Side-chain changes in an antibody Fv against an IrrE N-terminal-like domain

A surface crowded with lysines and glutamates poses a problem of charge: a side chain that complements one residue may repel its neighbour, and any charged group that is buried must give up its water. The site studied here, on an IrrE N-terminal-like domain-containing protein from Erysipelotrichaceae, was such a surface, with an exposed tyrosine and valine among the charges on its strands and loops. All structures and outcomes were computed, with binding judged from predicted interfaces rather than measured.

Target sequence: MKLPKKLYICGIKFEIVEKPVICKGDTGLTRGLVNFLNDTIEIDSELSDDRKVQVLIHECLHAIFDLSGNTEICTDEKAVQSIATAVYCTLKENNLLSFL

Starting Fv: VH: QVQLQQPGADLVRPGVSVKLSCKASGYTFTSHIMNWVKQRPGQGLEWIGMIIPSLDVARLSQKFKDKATLTVDKSSSTAYMQLSSPTSEDSAVYYCAREHKEHDAFEYWGQGTLVTVSA VL: DIVLTQSPASLTVSLGQRATISCRASKSLLFYLHNDLEWYQQKPGQPPKLLIYRATNLQSGIPARFSGSGSRTDFTLTINPVEADDVATYYCQQDLEYPDTFGGGTKLEIK

Backbone model:
């Protein structure tokens, strides 16, 4: 259940950073954030281990859609969240997380 | 000409916290992760933790969670490690090491600070 | 935590011979297109010096007589031919997951 130290997404290395407070712009707090300025994925350190993995998958999808040029999907938080949940369940139910 | 400057030695009384410095030069301090490594006399290398200077976020190994605190001073390009409540088990050489941005290996090392905790 | 087991703990070779040092990981270190294993040389009174990164890549400025091989859990540092300047302790390190861990070291001596 430990988060990976790093991920390659579309050839770009992202550092996975756990921290207790994550700000998205000036509008509020978030549980995860892809930061392209320093190539990090921030994950809320206060979450349970299972929730951290779910949030990581969610942020990975944002990075994938952004880097592949799928901007409309990237900005659709409902779609990204539903896909992230489905991916997480599929990986967990088939014990595929152990291969990552 | 990347350089990590550490004081050569520090004599410490038991129980008196010590703050070790690692002054970086020759690169953009906030662009690379800084690591800290312990080596007891005649023994192997032990990773203490790392700090991301741009975010001021540190990660410590579980063994050092209540022993070490990692901080940075961006204005002076200096990384610090504070040892709390030192005992004789903390007598060691402490290295700072900068990792490479892409392959993460510890490419540059300070000369190390020998900490001696006197009885 | 990933355990790295180095063997042998010490090694004595003749000048000009081949030295082979093993590092075995408790978990596969393969990530993406590379293995996250490094080799360092340390001489007495000096900090460690990077020799090999990502299992097989020779660090700039390191002589070509040093080479790294292996994959997943089994890795080898080869020094061929061994020169007098190679008397040192050699460490492997994994940086796949936190906490980073080091092997126990292999001390190289020359007869």
């Amino acid at each position: 259940m430990k988060l990976p130290k790093k991920l390659y997404i579309c050839g770009i290395k992202f550092e996975i950073v756990e921290k207790p407070v994550i700000c998205k712009g000036d509008t509020g707090l978030t549980r995860g954030l892809v930061n392209f300025l320093n190539d990090t994925i921030e994950i809320d350190s206060e979450l349970s281990d299972d929730r951290k993995v779910q949030v990581l998958i969610h942020e990975c999808l944002h990075a994938i859609f952004d880097l592949s040029g799928n901007t409309e999907i990237c900005t659709d938080e409902k779609a990204v969240q539903s896909i992230a949940t489905a991916v997480y369940c599929t990986l967990k139910e088939n014990n595929l997380l152990s291969f990552l | 000409q990347v350089q990590l400057q550490q004081p050569g030695a520090d004599l410490v009384r038991p129980g008196v916290s010590v703050k070790l410095s690692c002054k970086a030069s020759g690169y953009t301090f906030t662009s690379h992760i800084m690591n800290w490594v312990k080596q007891r006399p005649g023994q192997g290398l032990e990773w203490i933790g790392m700090i991301i200077p741009s975010l001021d976020v540190a990660r410590l190994s579980q063994k050092f969670k209540d022993k070490a605190t990692l901080t940075v001073d961006k204005s002076s390009s200096t990384a610090y490690m504070q040892l709390s409540s030192p005992t004789s088990e903390d007598s060691a050489v402490y290295y700072c090491a900068r990792e490479h941005k892409e392959h993460d290996a510890f490419e540059y090392w300070g000369q190390g600070t020998l900490v001696t905790v006197s009885a | 935590d990933i355990v790295l087991t180095q063997s042998p703990a010490s090694l004595t070779v003749s000048l000009g011979q081949r030295a082979t040092i093993s590092c075995r990981a408790s978990k596969s270190l393969l990530f993406y297109l590379h293995n996250d294993l490094e080799w360092y040389q340390q001489k007495p009174g000096q900090p460690p010096k990077l020799l090999i990164y990502r299992a097989t890549n020779l660090q700039s400025g390191i002589p070509a007589r040093f080479s790294g091989s292996g994959s997943r859990t089994d890795f080898t540092l080869t020094i061929n031919p061994v020169e007098a300047d190679d008397v040192a302790t050699y460490y492997c390190q994994q940086d796949l997951e936190y906490p980073d861990t080091f092997g126990g070291g292999t001390k190289l001596e020359i007869k």

Numbering ran sequentially along each chain, with no antibody scheme applied. Binder residues are marked HC (heavy chain) or LC (light chain), and unmarked residues belong to the target. Each design was made from, and compared with, the best one so far, called the incumbent.

The first design changed LC aspartate 95 to tryptophan, in CDR-L3, where the aspartate had hydrogen-bonded to Lys5 through its backbone. The modelled interface deteriorated sharply, and the starting Fv remained the incumbent. No reliable binding mode emerged. A bulky indole may not have fitted here, and the change also removed a negative charge near Lys5 and Lys6.

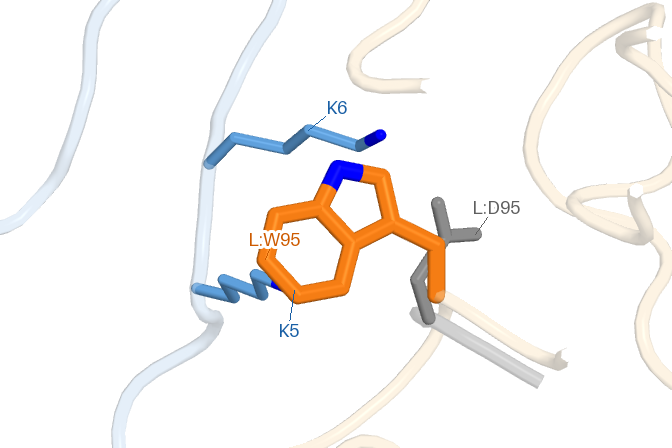
LC aspartate 95 to tryptophan near Lys5 and Lys6, with the old side chain in gray, the new one in orange and target residues in blue. Each close-up shows one of several predicted models, with close polar atoms joined by dashes; only those that persist from model to model count as bonds in the text.

In the same loop, LC aspartate 100 to glutamine replaced a residue that formed a salt bridge with Lys5. The modelled interface improved, and this design became the incumbent. The glutamine only grazed Lys5, which now paired with HC Asp104, while LC Asp95 gained a salt bridge and a backbone hydrogen bond to Lys6. LC Phe31 lost contact with Leu7. Removing one carboxylate apparently let the lysines settle against other acidic partners.

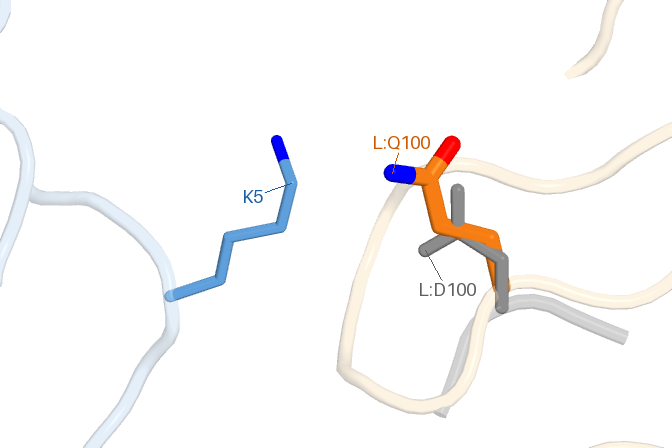
LC aspartate 100 to glutamine, beside Lys5.

HC aspartate 104 to serine altered a CDR-H3 residue that made salt bridges with Lys5, Lys6 and Lys13 while lying close to the like charge of Glu15. A large deterioration of the modelled interface followed, and the change was dropped. The Fv could no longer be placed with confidence. Serine was probably too short, and too limited in hydrogen bonding, to hold this cluster together.

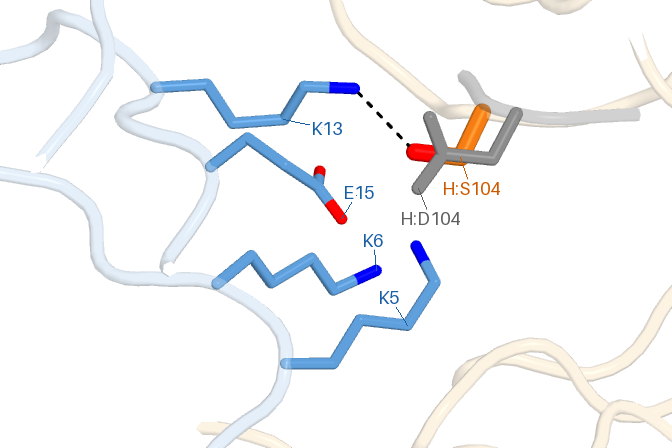
HC aspartate 104 to serine, among Lys5, Lys6, Lys13 and Glu15.

In CDR-L1, LC phenylalanine 31 to isoleucine removed a ring that lay against Lys6 and Tyr8. This improved the modelled interface, and the design took over as incumbent. The isoleucine kept the Tyr8 contact, LC Tyr32 reached Gly11, and LC Gln100 settled against Lys5, although HC Glu102 lost its hydrogen bond to Tyr8. A smaller hydrophobic group may have allowed the light chain to sit closer.

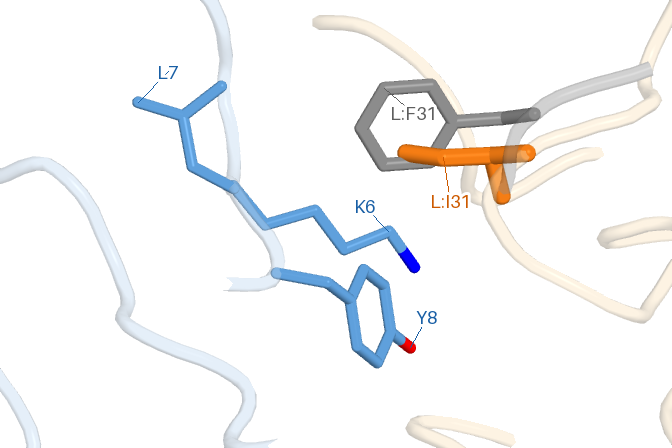
LC phenylalanine 31 to isoleucine, with Lys6, Leu7 and Tyr8.

HC leucine 55 to alanine shortened a CDR-H2 side chain that rested on Val17. The modelled interface deteriorated, so the leucine stayed. Alanine no longer reached Val17 and merely brushed Lys19, which suggested that the valine needed a larger nonpolar group to cover it.

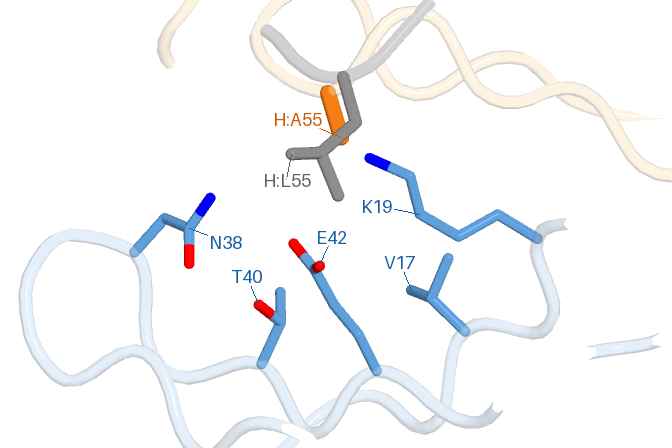
HC leucine 55 to alanine, with Val17, Lys19, Asn38, Thr40 and Glu42.

LC tyrosine 98 to arginine exchanged a CDR-L3 ring that lay along Lys5. The incumbent stood, as the modelled interface deteriorated severely. The prediction gave no dependable pose. Arginine would have removed a flat surface for the lysine's methylene groups and put a positive charge beside its amine, and either could have contributed.

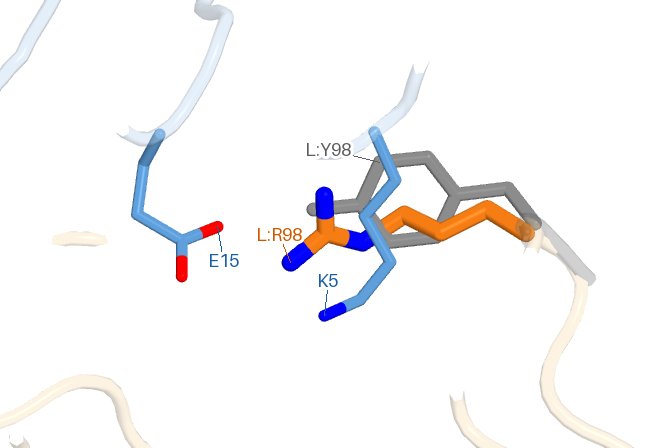
LC tyrosine 98 to arginine, laid onto the incumbent's pose, with Lys5 and Glu15.

HC aspartate 104 to asparagine returned to the carboxylate that bridged Lys5, Lys6 and Lys13 next to Glu15. The modelled interface was essentially unchanged, and the design was not adopted. Asparagine hydrogen-bonded to Lys6, Lys13 and Glu15, while HC Ile33 lost contact with Glu15. An amide both donates and accepts hydrogen bonds, so relief of the repulsion may have offset the lost salt bridges. Set beside the serine result, this implied that size and polar reach mattered more here than charge.

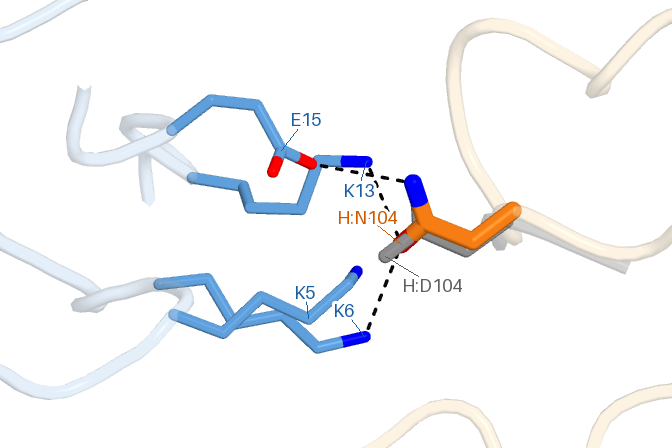
HC aspartate 104 to asparagine, among Lys5, Lys6, Lys13 and Glu15.

LC glutamine 100 to tyrosine enlarged a side chain that now sat against Lys5. With this change the modelled interface deteriorated, and glutamine was retained. The tyrosine both contacted Lys5 and hydrogen-bonded to it, but the backbone bond from LC Asp95 to that lysine disappeared. The ring may have displaced the lysine from a better position.

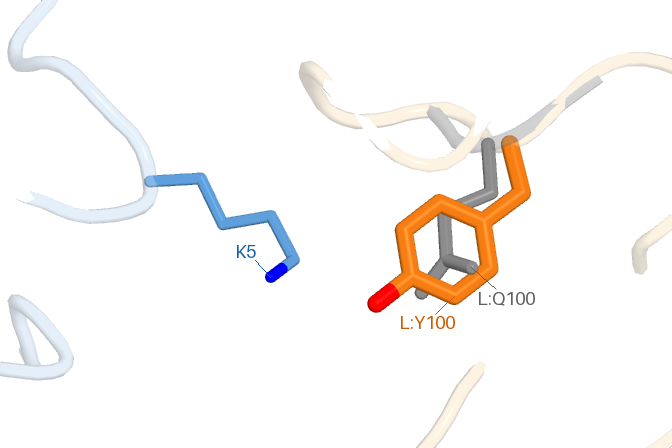
LC glutamine 100 to tyrosine, beside Lys5.

HC valine 57 to tryptophan enlarged a CDR-H2 residue that touched Val17 and Lys19. The modelled interface held level, leaving the incumbent in place. The indole spread over Val17, Glu18 and Lys19 and hydrogen-bonded to the Glu18 backbone, but HC Ile52 came away from Val17. The gain and the loss plausibly cancelled.

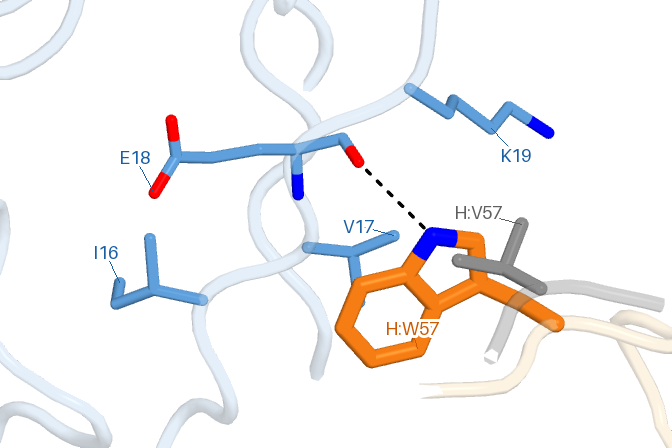
HC valine 57 to tryptophan, along Ile16, Val17, Glu18 and Lys19.

The next design combined HC isoleucine 52 to leucine, HC serine 54 to aspartate and LC glutamine 100 to leucine. The old residues had, respectively, rested on Val17, skirted Asn38 and lain against Lys5. Little changed in the modelled interface, and none of the changes was kept. HC Asp54 hydrogen-bonded to Asn38 and LC Leu100 maintained the Lys5 contact, whereas HC Leu52 hardly reached Val17. The contact of HC Ile33 with Glu15 and the backbone bond from LC Asp95 to Lys5 were lost. Opposing effects may have balanced, but they could not be separated.

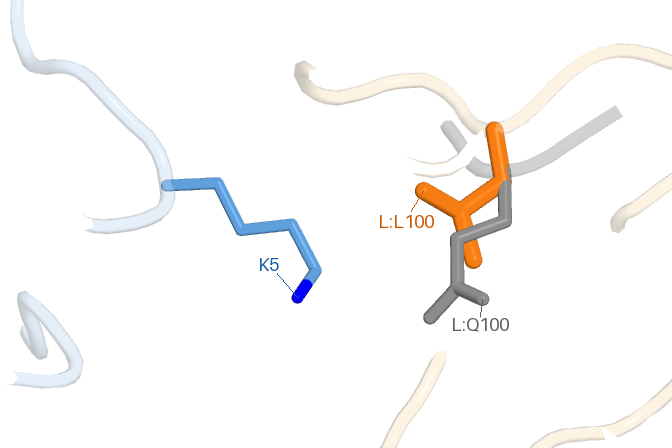
LC glutamine 100 to leucine, beside Lys5.

LC leucine 96 to glutamate placed an acid in CDR-L3 where the leucine had only marginal contact with Lys5 and Lys6. The modelled interface deteriorated, and the design was set aside. Glutamate formed no salt bridge with either lysine, and LC His34 lost a hydrogen bond to Tyr8. The unpaired charge may have disturbed the neighbouring CDR-L1.

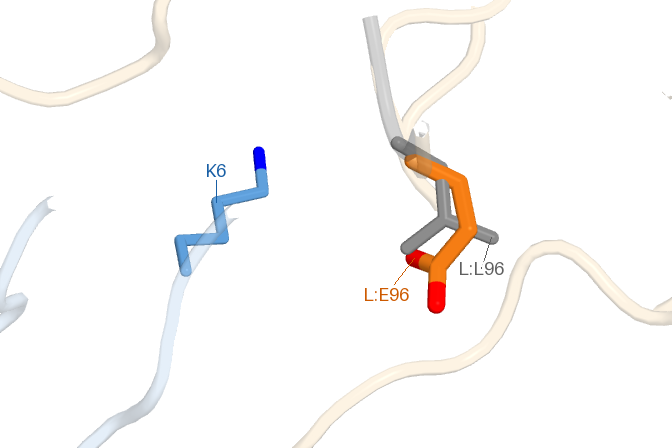
LC leucine 96 to glutamate, near Lys6.

HC leucine 55 to threonine, LC tyrosine 32 to phenylalanine and LC histidine 34 to isoleucine were made together. The leucine had covered Val17, the tyrosine had touched Tyr8 and Gly11, and the histidine had lain against Tyr8 and hydrogen-bonded to it. The modelled interface deteriorated greatly, and all were discarded. HC Thr55 only skimmed Asn38 and LC Phe32 only skimmed Leu7, while LC Ile34 met Tyr8 without a hydrogen bond. CDR-H3 contacts shifted, including a new salt bridge from HC Glu99 to Lys5, and CDR-H2 lost further contacts with Val17 and Lys19. Loosening the hold on both Val17 and Tyr8 was the likely cause, though no single change could be blamed.

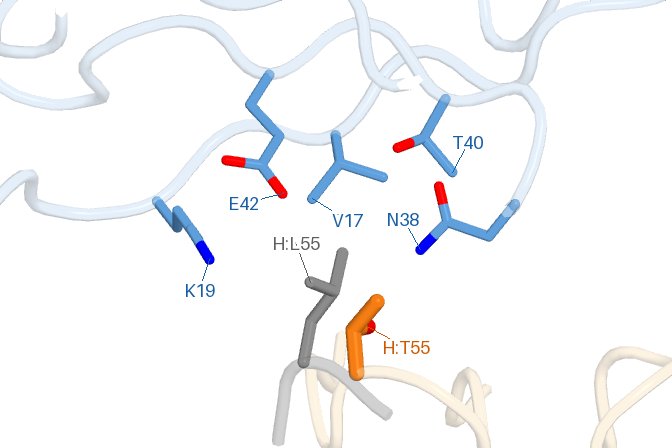
HC leucine 55 to threonine, with Val17, Lys19, Asn38, Thr40 and Glu42.

Another design joined HC lysine 101 to leucine, LC isoleucine 31 to valine and LC tyrosine 98 to glutamine. The lysine had bonded to Lys13 through its backbone, the isoleucine had touched Tyr8, and the tyrosine had flanked Lys5. The result was a steep deterioration of the modelled interface, so the incumbent remained. No credible arrangement of the complex was found. Loss of the LC Tyr98 ring was one suspect, given the arginine result, but the other changes could also have been responsible.

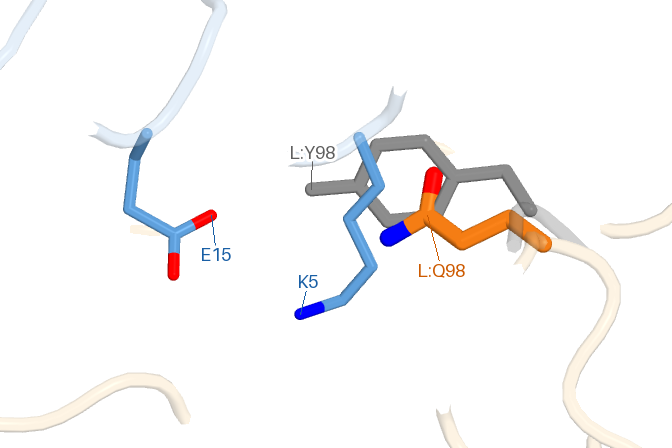
LC tyrosine 98 to glutamine, with Lys5 and Glu15.

HC isoleucine 52 to methionine was then combined with HC valine 57 to tryptophan and HC aspartate 104 to asparagine. The isoleucine had contacted Val17, the valine Val17 and Lys19, and the aspartate the lysine cluster beside Glu15. The modelled interface improved, making this design the incumbent. HC Met52 touched Val17 and Thr40, HC Trp57 covered Val17 and Glu18 and bonded to the Glu18 backbone, and HC Asn104 hydrogen-bonded to Lys6, Lys13 and Glu15. HC Ile33 again lost Glu15. The tryptophan and asparagine had each been neutral alone, and flexible methionine may have preserved the Val17 contact that isoleucine lost beside the indole. Methionine was never tested alone, however, so the gain belonged to the combination.

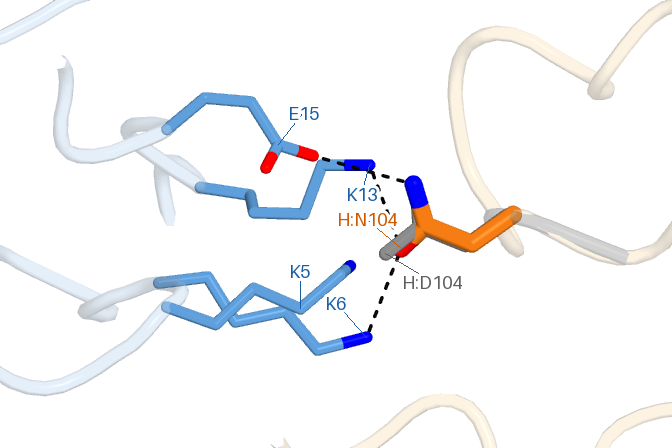
HC aspartate 104 to asparagine, with Lys5, Lys6, Lys13 and Glu15.

LC glutamate 97 to aspartate shortened a CDR-L3 acid that scarcely touched Lys5. The modelled interface neither improved nor deteriorated appreciably, and the glutamate stayed. Aspartate formed a salt bridge with Lys2, but an ion pair near the target's N terminus, probably exposed to water, seemed to be worth little.

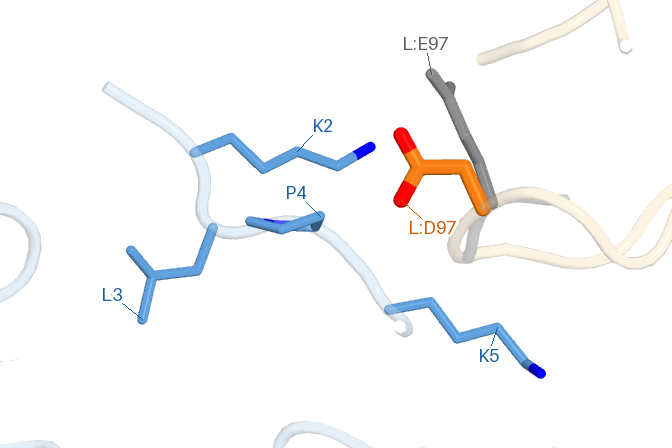
LC glutamate 97 to aspartate, near Lys2, Leu3, Pro4 and Lys5.

LC tyrosine 98 to glutamate replaced the residue that flanked Lys5 and, in this incumbent, made a backbone hydrogen bond to Lys2. The modelled interface deteriorated, and the tyrosine was kept. Glutamate preserved both contacts, yet LC Gln100 and the LC Asp95 backbone lost Lys5, and HC Leu55 lost Glu42. Since both positive and negative replacements had fared poorly, the ring itself probably helped to position Lys5.

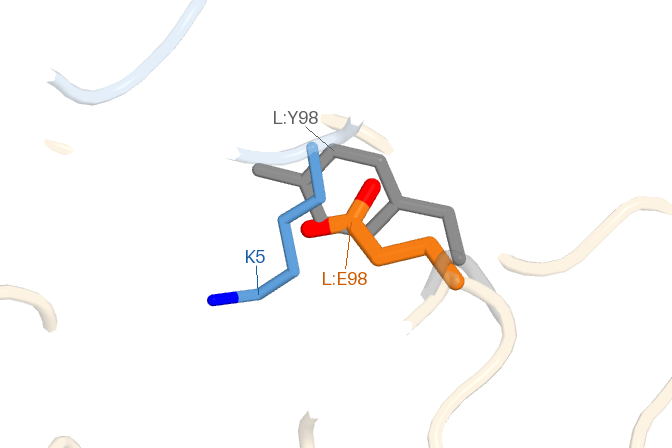
LC tyrosine 98 to glutamate, beside Lys5.

HC glutamate 102 to alanine truncated a CDR-H3 residue whose backbone hydrogen-bonded to Lys13. The modelled interface stayed much as it was, and so the incumbent was retained. Alanine made the same bond, suggesting that this position contributed mainly through its backbone.

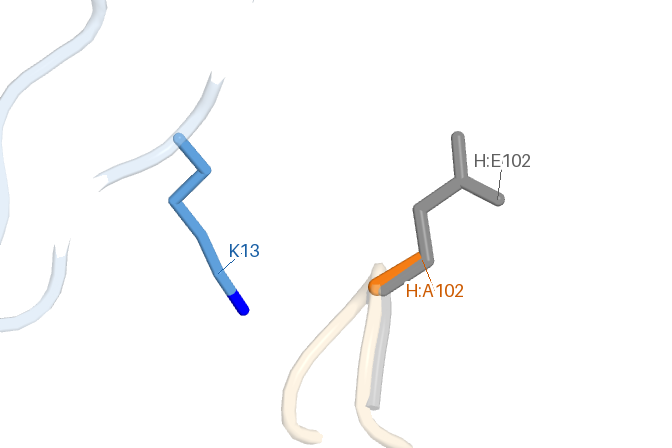
HC glutamate 102 to alanine, beside Lys13.

HC serine 54 to tyrosine added a ring in CDR-H2 where the serine had lightly touched Asn38. No clear difference appeared in the modelled interface, and the change was not carried forward. The tyrosine lay against Asn38, while the Thr40 contact passed from HC Met52 to HC Leu55. Extra bulk at this edge appeared to rearrange the packing with no net benefit.

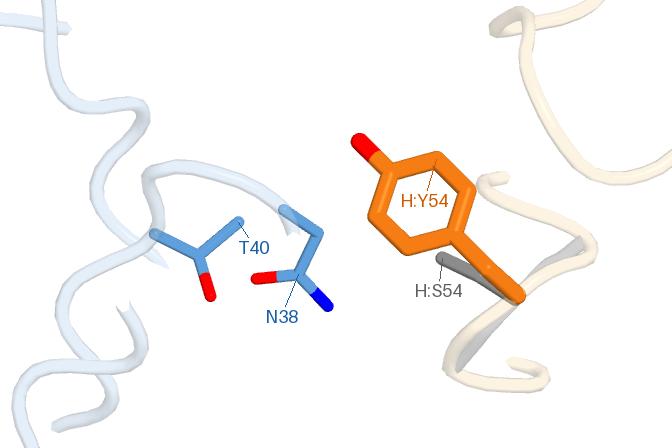
HC serine 54 to tyrosine, with Asn38 and Thr40.

The best design overall carried LC Ile31, LC Gln100, HC Met52, HC Trp57 and HC Asn104. Its modelled interface was greatly improved over that of the starting Fv, although it was predicted with only moderate confidence.

Final Fv: VH: QVQLQQPGADLVRPGVSVKLSCKASGYTFTSHIMNWVKQRPGQGLEWIGMIMPSLDWARLSQKFKDKATLTVDKSSSTAYMQLSSPTSEDSAVYYCAREHKEHNAFEYWGQGTLVTVSA VL: DIVLTQSPASLTVSLGQRATISCRASKSLLIYLHNDLEWYQQKPGQPPKLLIYRATNLQSGIPARFSGSGSRTDFTLTINPVEADDVATYYCQQDLEYPQTFGGGTKLEIK

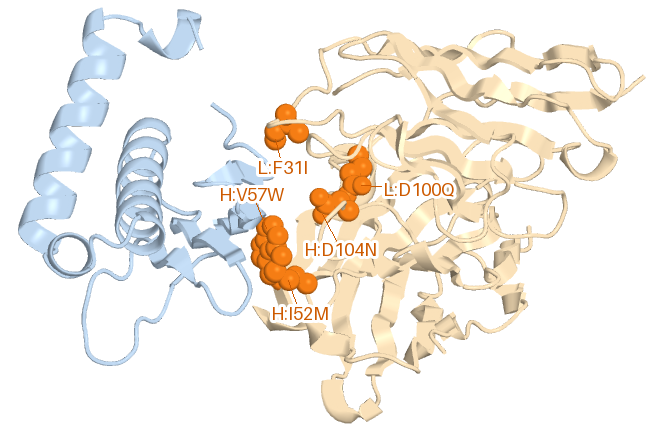
The final complex, with the target in pale blue, the binder in pale orange and side chains that differ from the start as orange spheres.

Taken together, the predictions favored a binder that covered Val17 and Tyr8 and met the lysines with well-placed polar groups. Over Val17 they favored sizeable hydrophobic side chains, with leucine at HC 55 and methionine at HC 52 alongside tryptophan at HC 57, while HC Arg59 paired with Glu18. Around Tyr8 they favored a compact hydrophobe at LC 31, supported by LC Tyr32 and hydrogen bonds from LC His34 and LC Arg54. Lys5 was best served by an aromatic ring at LC 98 and an uncharged side chain such as glutamine at LC 100. Lys6 paired with LC Asp36 and LC Asp95, and Lys13 with the backbone of HC 101 and HC 102. Between these lysines and Glu15, HC 104 suited asparagine or aspartate. The predictions disfavored small residues at HC 55 and HC 104, large rings at LC 95 and LC 100, either charge at LC 98, and acids added merely because a lysine lay nearby.